# Side-chain replacements in a minibinder against Fletchervirus dUTP diphosphatase

The target was dUTP diphosphatase from Fletchervirus.

Target sequence: MCVLKTWLEDSNAKLPEISVMGSACYDIFSIEDKTIQPGGFEYVENGVRLIIPDGYYIRFNTRSSLGFIKDLFVYPGILDASWSGNLKVKVYNFGKEPYTIKKGDKYCQFELLKCNESKIENISKDDFDNITKNLVRGNNGGWGSSGK

Starting binder: SRRPGDLTPAQIRNMEENFEEIFAYLERMRRNPQHRREWRSEHRIYMYARRKFKRMVREQAEQQARDRASGR

This is the structural model for those sequences.
């Protein structure tokens, strides 16, 4: 079982909360009032540090209510097990008005995700061409379109 | 010259730069199948914001052109 050990390093910090039952998606709360100007961005403090287990990482998400209603966007940064600093959450304002995130607001989410183990293998051009000739999307930079 | 609520040229440039930064990141996510669900979620919000931004800039430019034609 994965346990996400958490240190609340600020007296105003709140423990991240599961946002959807049955998921590893957690809401993060602001410890400050932070105003973000139109066309700008700010790092918004949450007072939270995590011990991210080996083989796992977190990724920040924009809460849909803030994205669609308040014109905010959270940079979907990734933090892996090598990180023990504060959760650096970058928030952009794509609206026309200044927006203030208030102390205690849920302003961001993160997901706890398992790293897939993979290896990088060098292959020949012939092998690459053979593998990619059956792809019908995404890799069709003129190679797979001839299809025959 | 600028109407209340209009974005300044500096704000427009900043937004364009921020959209470019976010787009580059989202493209890396899209190309990795293991991040497809996460990409889809962020991509919807990104596209909404980008479409809205393009509309705002276009409408602002059209209004400024009308103002110039009327001598404002």
């Amino acid at each position: 079982m994965c346990v996400l050990k958490t240190w609340l390093e600020d007296s105003n910090a709140k423990l991240p909360e599961i946002s959807v039952m049955g998921s590893a998606c957690y809401d993060i709360f602001s410890i400050e009032d932070k105003t973000i100007q139109p066309g700008g961005f700010e790092y918004v403090e949450n007072g939270v540090r995590l011990i991210i287990p080996d083989g796992y990482y977190i990724r920040f998400n924009t809460r849909s209510s803030l994205g669609f209603i308040k014109d905010l966007f959270v940079y979907p940064g990734i933090l892996d097990a090598s990180w023990s600093g504060n959760l650096k959450v970058k928030v952009y304002n794509f609206g026309k008005e200044p927006y203030t995130i208030k102390k205690g607001d849920k302003y961001c989410q993160f997901e706890l995700l398992k790293c897939n183990e993979s290896k990088i293998e060098n292959i020949s051009k012939d092998d690459f061409d053979n593998i990619t000739k059956n792809l019908v999307r995404g890799n069709n930079g003129g190679w797979g379109s001839s299809g025959k | 010259s600028r109407r209340p609520g209009d974005l300044t040229p500096a704000q427009i440039r900043n937004m364009e730069e921020n959209f470019e930064e976010i787009f580059a990141y989202l493209e890396r996510m899209r190309r990795n199948p293991q991040h497809r669900r996460e990409w889809r979620s962020e991509h919807r919000i990104y596209m909404y914001a980008r479409r809205k931004f393009k509309r705002m800039v276009r409408e602002q430019a059209e209004q400024q052109a009308r103002d110039r034609a009327s001598g404002r």

All structures and binding outcomes here came from predicting each complex and evaluating its interface by computer, not from measurement.

## Variant 1: Ile22→Tyr

Ile22, in the binder's first helix, rested against three aromatic target residues, Phe73, Tyr92 and Phe94. With tyrosine there, the modelled interface deteriorated, and the starting design remained the running best.

Tyr22 hydrogen-bonded to target Thr62 and touched Phe73 and Pro76, but left Tyr92 and Phe94. The new bond probably did not repay the lost packing.

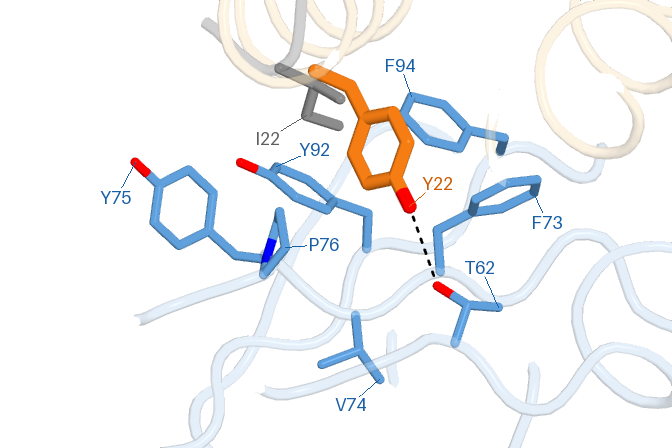
Ile22→Tyr, with the old side chain in gray, the new one in orange, and target residues including Thr62, Phe73 and Phe94 in blue. The close-ups each come from a single predicted structure, whose polar contacts are dashed; the text follows the consensus of the predictions, so the two can differ.

## Variant 2: Ile22→Trp and Leu26→Met

The same isoleucine became tryptophan, while Leu26, a turn further along and without a steady target contact, became methionine. The modelled interface was essentially unchanged, and neither replacement was kept.

Trp22 retained target Phe73, Tyr92 and Phe94 and added Pro76; Met26 found no lasting partner. Position 22 apparently tolerated bulk as long as the aromatic patch stayed covered.

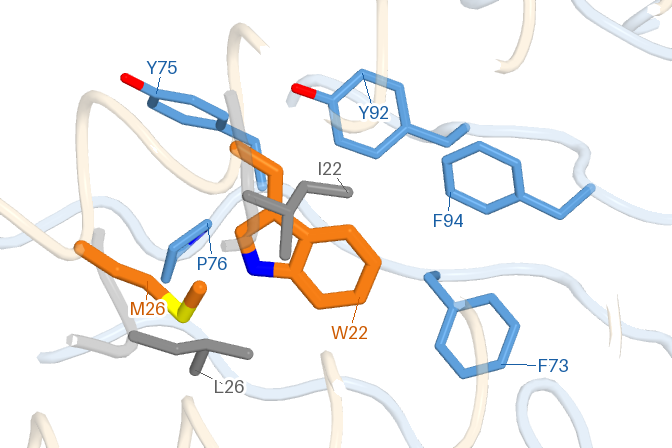
Ile22→Trp and Leu26→Met, with target Phe73, Pro76, Tyr92 and Phe94.

## Variant 3: Phe19→Arg and Tyr46→Asn

Phe19 in the first helix lay against target Phe94, and Tyr46 in the second against target Phe73. Replacing both made the modelled interface deteriorate sharply, and the pair was dropped.

The binder could no longer be placed reliably. Losing aromatic packing on both helices was a plausible cause, though the two effects could not be separated.

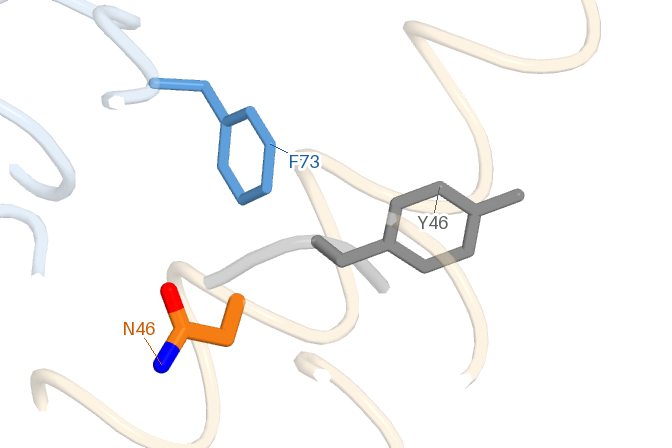
Tyr46→Asn, shown with target Phe73.

## Variant 4: Arg44→Gly and Lys52→Leu

In the second helix, Arg44 grazed target Phe68, and Lys52 formed a salt bridge with target Asp71. The modelled interface deteriorated severely, leaving the running best as it was.

No dependable binding geometry emerged. Leucine cannot pair with a carboxylate and glycine tends to destabilize helices, so either replacement could have contributed.

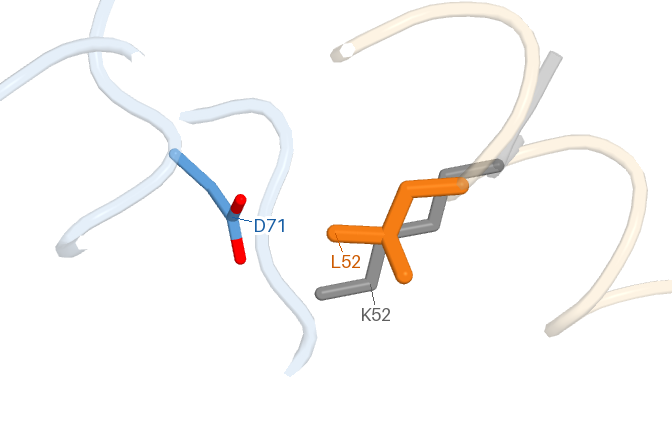
Lys52→Leu, shown with target Asp71.

## Variant 5: Met15→Ala

Met15, in the first helix, leaned on target Pro38, Gly39 and Phe94. Trimming it to alanine improved the modelled interface greatly, and this variant became the running best.

Ala15 still touched Phe94, and its backbone hydrogen-bonded to that of Gly39. Binder Asp6 gained a salt bridge to target Lys96, while binder Gln11 and Met56 reached target Pro38 and Gly95, respectively. The small side chain probably let the helix settle closer.

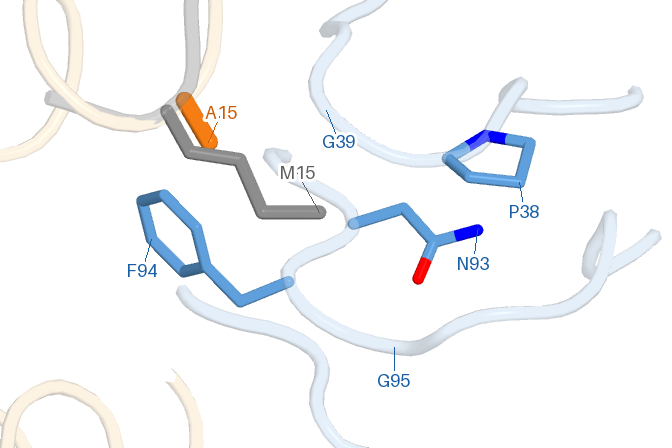
Met15→Ala beside target Pro38, Gly39 and Phe94.

## Variant 6: Glu38→Ser and Glu42→Gln

In the running best's second helix, Glu38 touched target Arg59 and Leu113, and Glu42 touched target Pro76. The modelled interface improved with both charges removed, and the pair was carried forward.

Ser38 hydrogen-bonded to target Arg59 and Glu111. Gln42 lay against target Asn61 and Thr62, bonding to the latter's backbone and side chain, and binder Ile45 gained contact with target Ser64 and Gly67. Neutral hydrogen-bond donors may have suited the surroundings of acidic Glu111 better than carboxylates did.

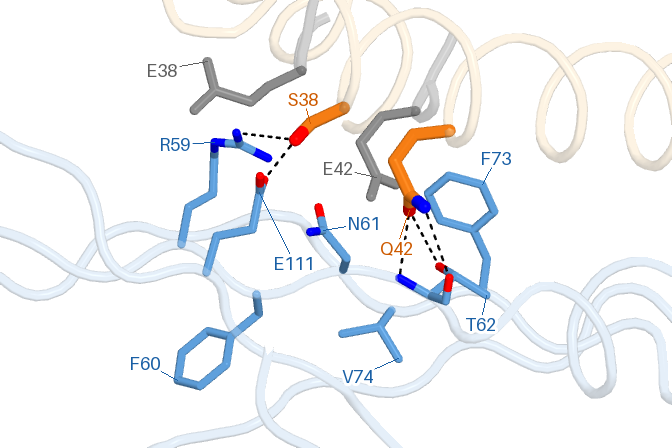
Glu38→Ser and Glu42→Gln among target Arg59, Asn61, Thr62 and Glu111.

## Variant 7: Tyr46→Glu and Lys52→Arg

Binder Tyr46 met target Phe73, while Lys52 paired with target Asp71. These replacements caused the modelled interface to deteriorate and were set aside.

Arg52 preserved the salt bridge and Glu46 still touched Phe73, so the contacts alone did not explain the result. A carboxylate may simply have been a poorer neighbour for a nonpolar ring.

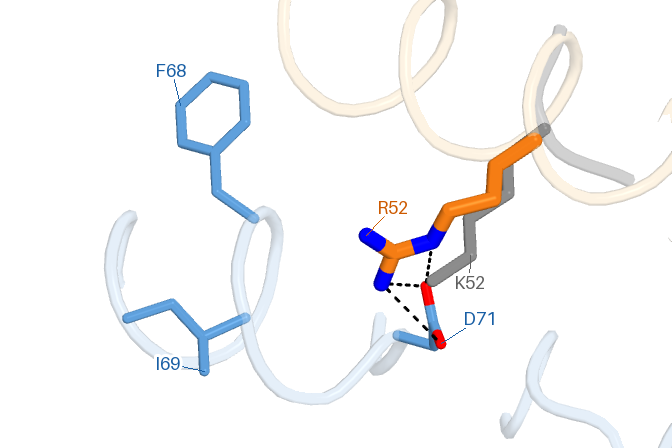
Lys52→Arg near target Phe68, Ile69 and Asp71.

## Variant 8: Leu7→Glu and Gln42→Arg

Leu7, in the binder's opening loop, rested on target Lys96, and Gln42 hydrogen-bonded to target Thr62. A large deterioration of the modelled interface followed, so the running best stood.

The prediction left the binder's position uncertain. Arginine may have fitted poorly near target Arg59, but the new charge in the loop could also have mattered.

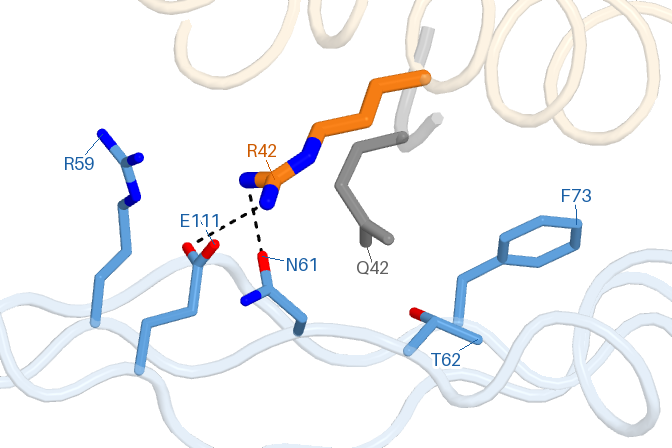
Gln42→Arg, with target Arg59, Asn61 and Thr62.

## Variant 9: Asn18→Met and Ile45→Val

Asn18, in the first helix, bonded to the backbone of target Gly39 and touched Tyr92 and Phe94. Ile45, in the second, nestled among target Thr62, Ser64, Gly67, Phe68 and Phe73. The modelled interface deteriorated greatly, and both replacements were discarded.

Met18 lost the hydrogen bond while spreading onto target Gly40 and Phe41, and Val45 no longer reached Thr62 or Ser64. These modest changes did not clearly account for so large a drop.

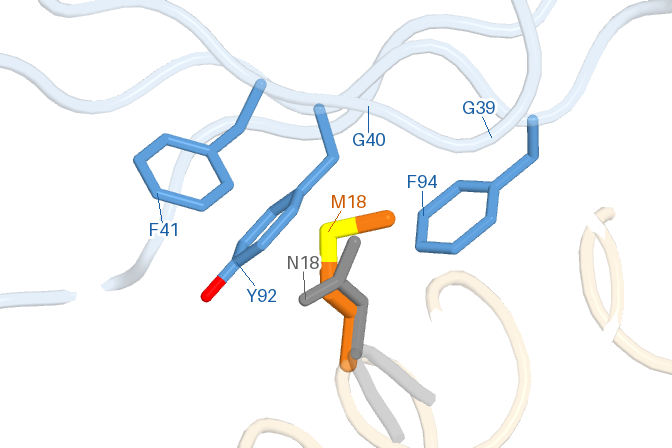
Asn18→Met beside target Gly39, Phe41, Tyr92 and Phe94.

## Variant 10: Asn18→Asp and Phe53→Met

Here Asn18, the partner of target Gly39, became aspartate, and Phe53, which brushed target Phe94 from the second helix, became methionine. The running best stayed in place, because the modelled interface deteriorated steeply.

The binder shifted. Asp18 left Gly39 for a salt bridge with target Lys90 and a hydrogen bond to Tyr92, while Met53 met target Gly39 and Phe94. Binder Leu7, Gln11 and Ala15 lost their earlier packing, suggesting that the new contacts came at the expense of the overall fit.

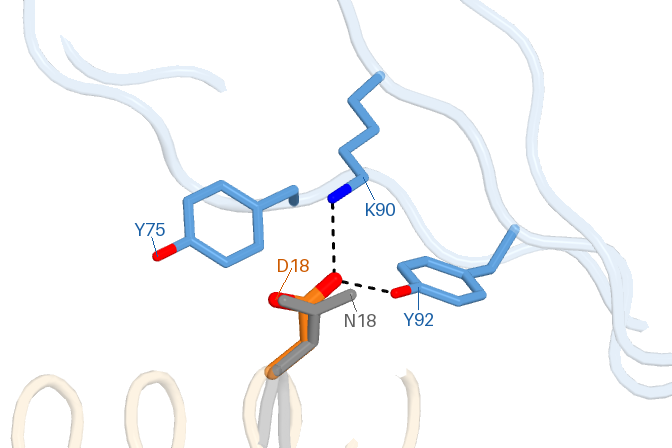
Asn18→Asp with target Tyr75, Lys90 and Tyr92, the old binder superimposed on the new pose.

## Variant 11: Tyr25→Glu and Ala49→Leu

Tyr25, in the first helix, covered target Tyr75, Pro76 and Ile78 and bonded to the Pro76 backbone. Ala49, in the second, hardly reached target Phe94. Together the replacements improved the modelled interface, giving a new running best.

Glu25 formed a salt bridge with target Arg59 and a hydrogen bond to Tyr75, although binder Ser38 lost its bond to Arg59. Leu49 pressed against target Asp71 and Phe73. The gain could have come from charge pairing, fuller packing or both.

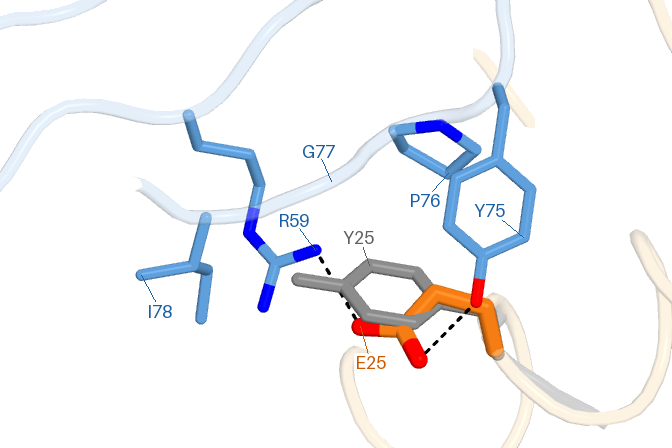
Tyr25→Glu among target Arg59, Tyr75, Pro76 and Ile78.

## Variant 12: Phe19→Met and Leu49→Lys

Binder Phe19 sat on target Phe94, and the newly added Leu49 on target Asp71 and Phe73. The modelled interface deteriorated, and the variant went no further.

Met19 kept its partner. Lys49 gained a salt bridge to Asp71 and bonds to the backbone of target Gly67 and Lys70, but abandoned Phe73. Binder Tyr48 also lost its bond to the target Phe68 backbone. The added polar contacts may not have covered the cost of partly burying a charge.

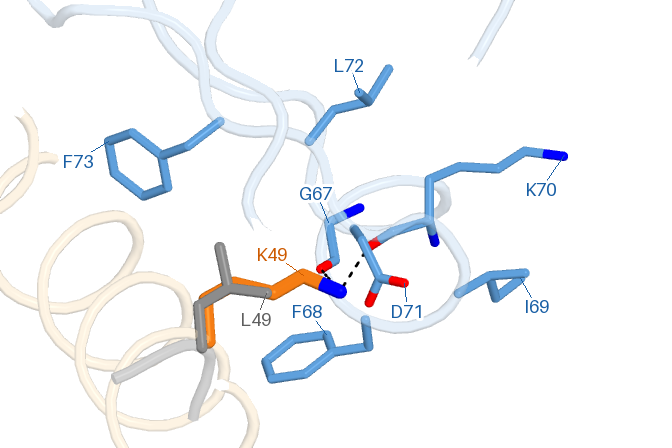
Leu49→Lys near target Gly67, Lys70, Asp71 and Phe73.

## Variant 13: Leu7→Ile and Lys52→His

Leu7 touched target Lys96, and Lys52 supplied the salt bridge to target Asp71. Exchanging them left the modelled interface about level, so the running best was retained.

Ile7 made the same contact as leucine, and His52 hydrogen-bonded to Asp71. A polar partner seemed sufficient there, even without a salt bridge.

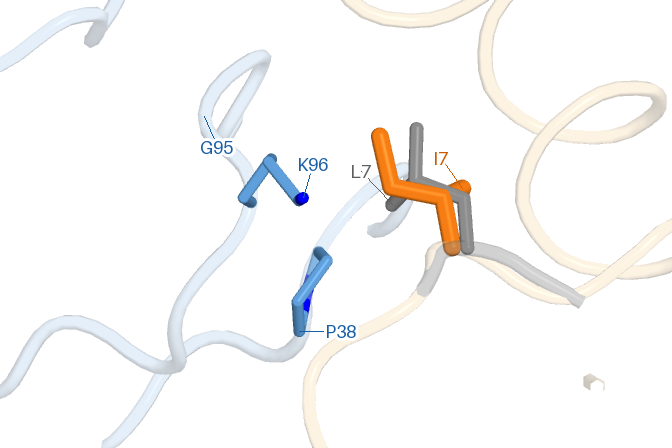
Leu7→Ile, with target Pro38, Gly95 and Lys96.

## Variant 14: Glu25→Asp and Ser38→Asp

Binder Glu25 engaged target Arg59, Tyr75 and Pro76, while Ser38 bonded to target Glu111. With aspartate at both sites, the modelled interface deteriorated, and neither was adopted.

The shorter Asp25 held only Tyr75. Asp38 took over the salt bridge to Arg59 but brought its negative charge close to Glu111. Lost reach and repulsion were both likely costs.

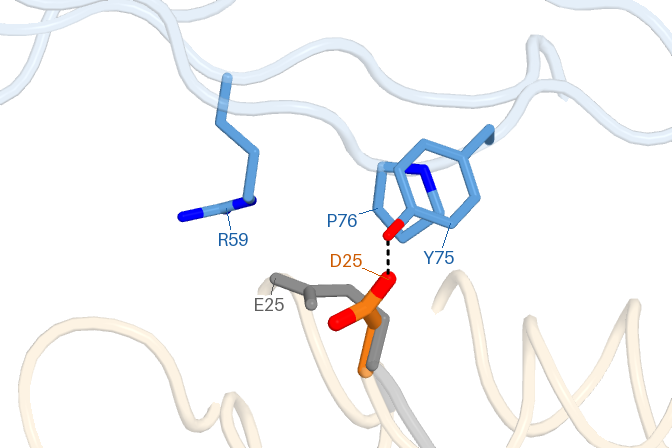
Glu25→Asp, with target Arg59, Tyr75 and Pro76.

## Variant 15: Glu21→Gln

Glu21, in the first helix, touched target Tyr75, formed a salt bridge with Lys90 and hydrogen-bonded to Tyr92. The modelled interface held roughly steady with glutamine, which was not carried forward.

Gln21 only skimmed those residues. The original bonds apparently added little overall, perhaps because water competed for them.

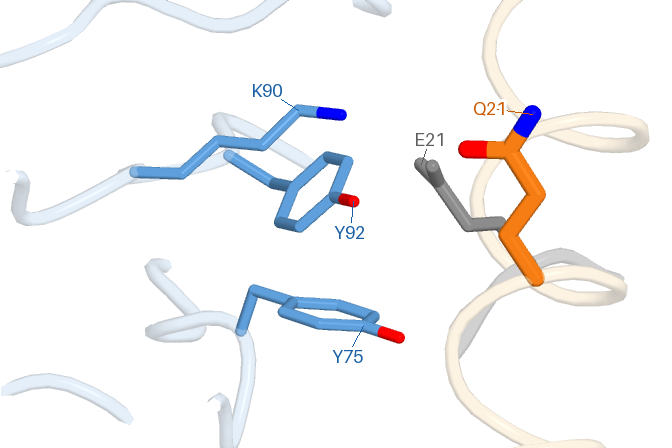
Glu21→Gln near target Tyr75, Lys90 and Tyr92.

## Variant 16: Met29→Trp and Gln42→Tyr

Met29, in the first helix, lay against target Arg59 and Pro76, and Gln42 bonded to target Thr62. Introducing the two aromatics made the modelled interface deteriorate, and the running best was unchanged.

Trp29 kept methionine's partners, but Tyr42 touched only target Asn61. Binder Glu25 lost its salt bridge, and binder Ile45 lost contact with Thr62. The bulky rings probably disrupted this polar network.

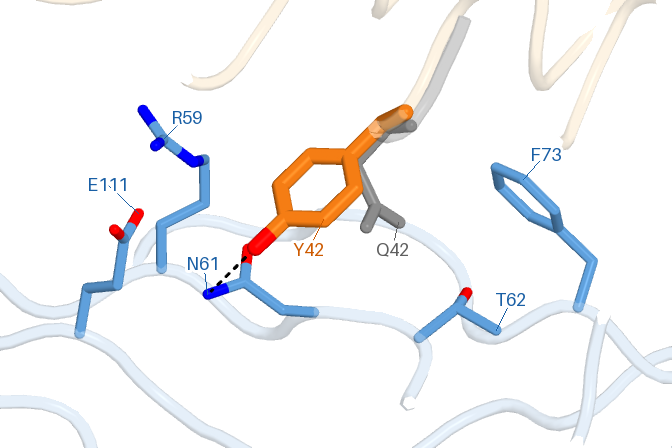
Gln42→Tyr, with target Arg59, Asn61 and Thr62.

## Variant 17: Ala15→Arg and Glu25→Tyr

Ala15, resting on target Phe94, became arginine, and Glu25, paired with target Arg59, reverted to tyrosine. The modelled interface deteriorated by a wide margin, and the pair was dropped.

Arg15 bonded to the backbone of target Phe94 and Gly95, while binder Gln11 came off target Pro38. Tyr25 recovered its former contacts at the price of the salt bridge. Renewed bulk at position 15 and the lost charge pair may both have counted.

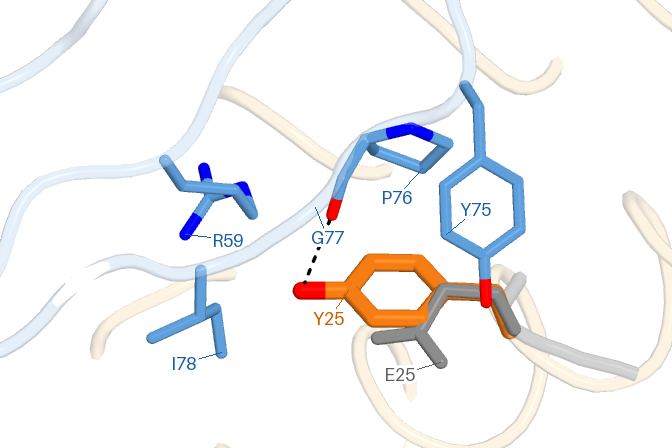
Glu25→Tyr among target Arg59, Tyr75, Pro76 and Ile78.

## Variant 18: Asn18→Tyr

Asn18, which bonded to target Gly39 and touched Tyr92 and Phe94, was replaced on its own. This made little difference to the modelled interface, and asparagine stayed.

Tyr18 gave up the bond but added target Gly40 and Phe41, while binder Gln11 bonded to the target Pro38 backbone. The Gly39 bond thus looked dispensable. Methionine had made similar contacts, so that bond's loss alone was unlikely to explain variant 9.

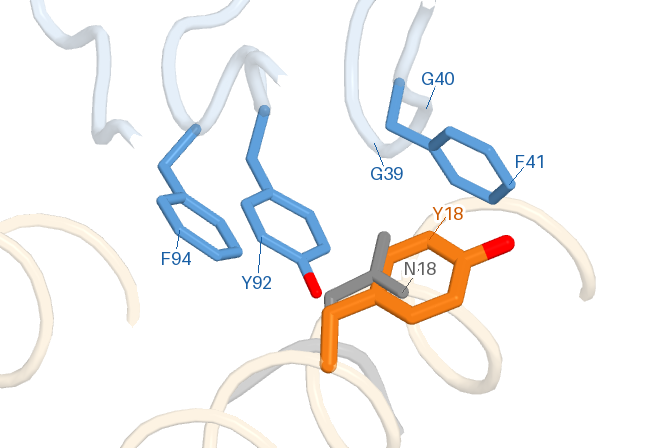
Asn18→Tyr beside target Gly40, Phe41, Tyr92 and Phe94.

## Variant 19: His35→Glu and Ile45→Val

His35, in the loop between the binder's helices, hydrogen-bonded to target Tyr57 and Arg59, while Ile45 filled the space by target Thr62, Ser64 and Phe68. The modelled interface came out much the same, and the running best remained.

Glu35 kept the Tyr57 bond, formed a salt bridge with Arg59 and touched target Leu113. Val45 again lost Thr62 and Ser64. Either valine cost little, or the loop's new contacts offset it.

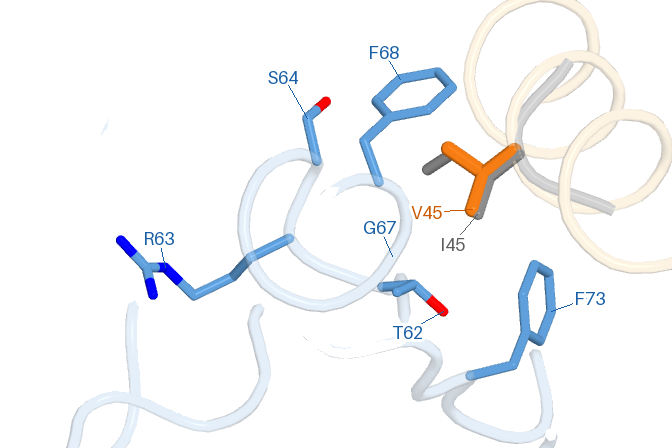
Ile45→Val, with target Thr62, Ser64, Gly67, Phe68 and Phe73.

## The final design

The best design overall was variant 11, carrying Met15→Ala, Tyr25→Glu, Glu38→Ser, Glu42→Gln and Ala49→Leu. Its modelled interface was confidently predicted and greatly improved over the start.

Final binder: SRRPGDLTPAQIRNAEENFEEIFAELERMRRNPQHRRSWRSQHRIYMYLRRKFKRMVREQAEQQARDRASGR

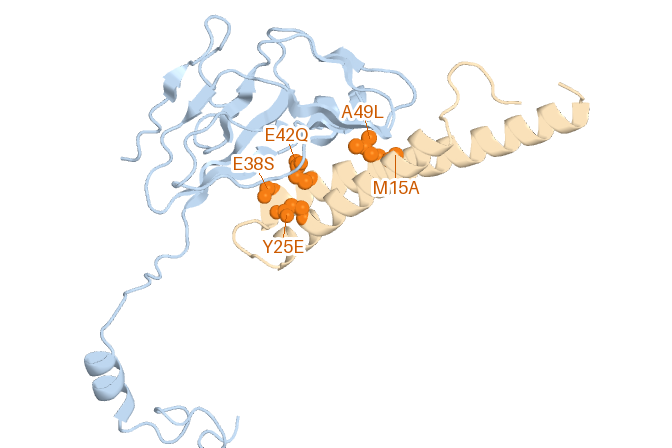
The final complex, with the target in pale blue, the binder in pale orange and side chains that differ from the start as orange spheres.

## What the predictions favored

The predictions favored hydrophobic cover for target Phe73, Tyr92 and Phe94, supplied by binder Phe19, Ile22, Ile45, Tyr46 and Leu49. Beside that patch, a small residue at binder position 15 gave the only improvement traced to a single replacement.

At the polar end of the site, they favored a glutamate at binder position 25, long enough to reach target Arg59, a small neutral donor at 38 facing target Glu111, and glutamine at 42 for target Thr62. Position 52 suited a polar partner for target Asp71. These preferences came from paired replacements, so each was less certain.

Binder position 18 accepted tyrosine, 21 accepted glutamine and 22 accepted tryptophan. The changes to avoid, as far as the predictions showed, were bulk at 15, tyrosine at 22, acids at 38, large side chains at 42, and charges in place of the residues covering the aromatic patch. Extra hydrogen bonds and salt bridges were no guarantee of better predicted binding, especially when existing packing was lost.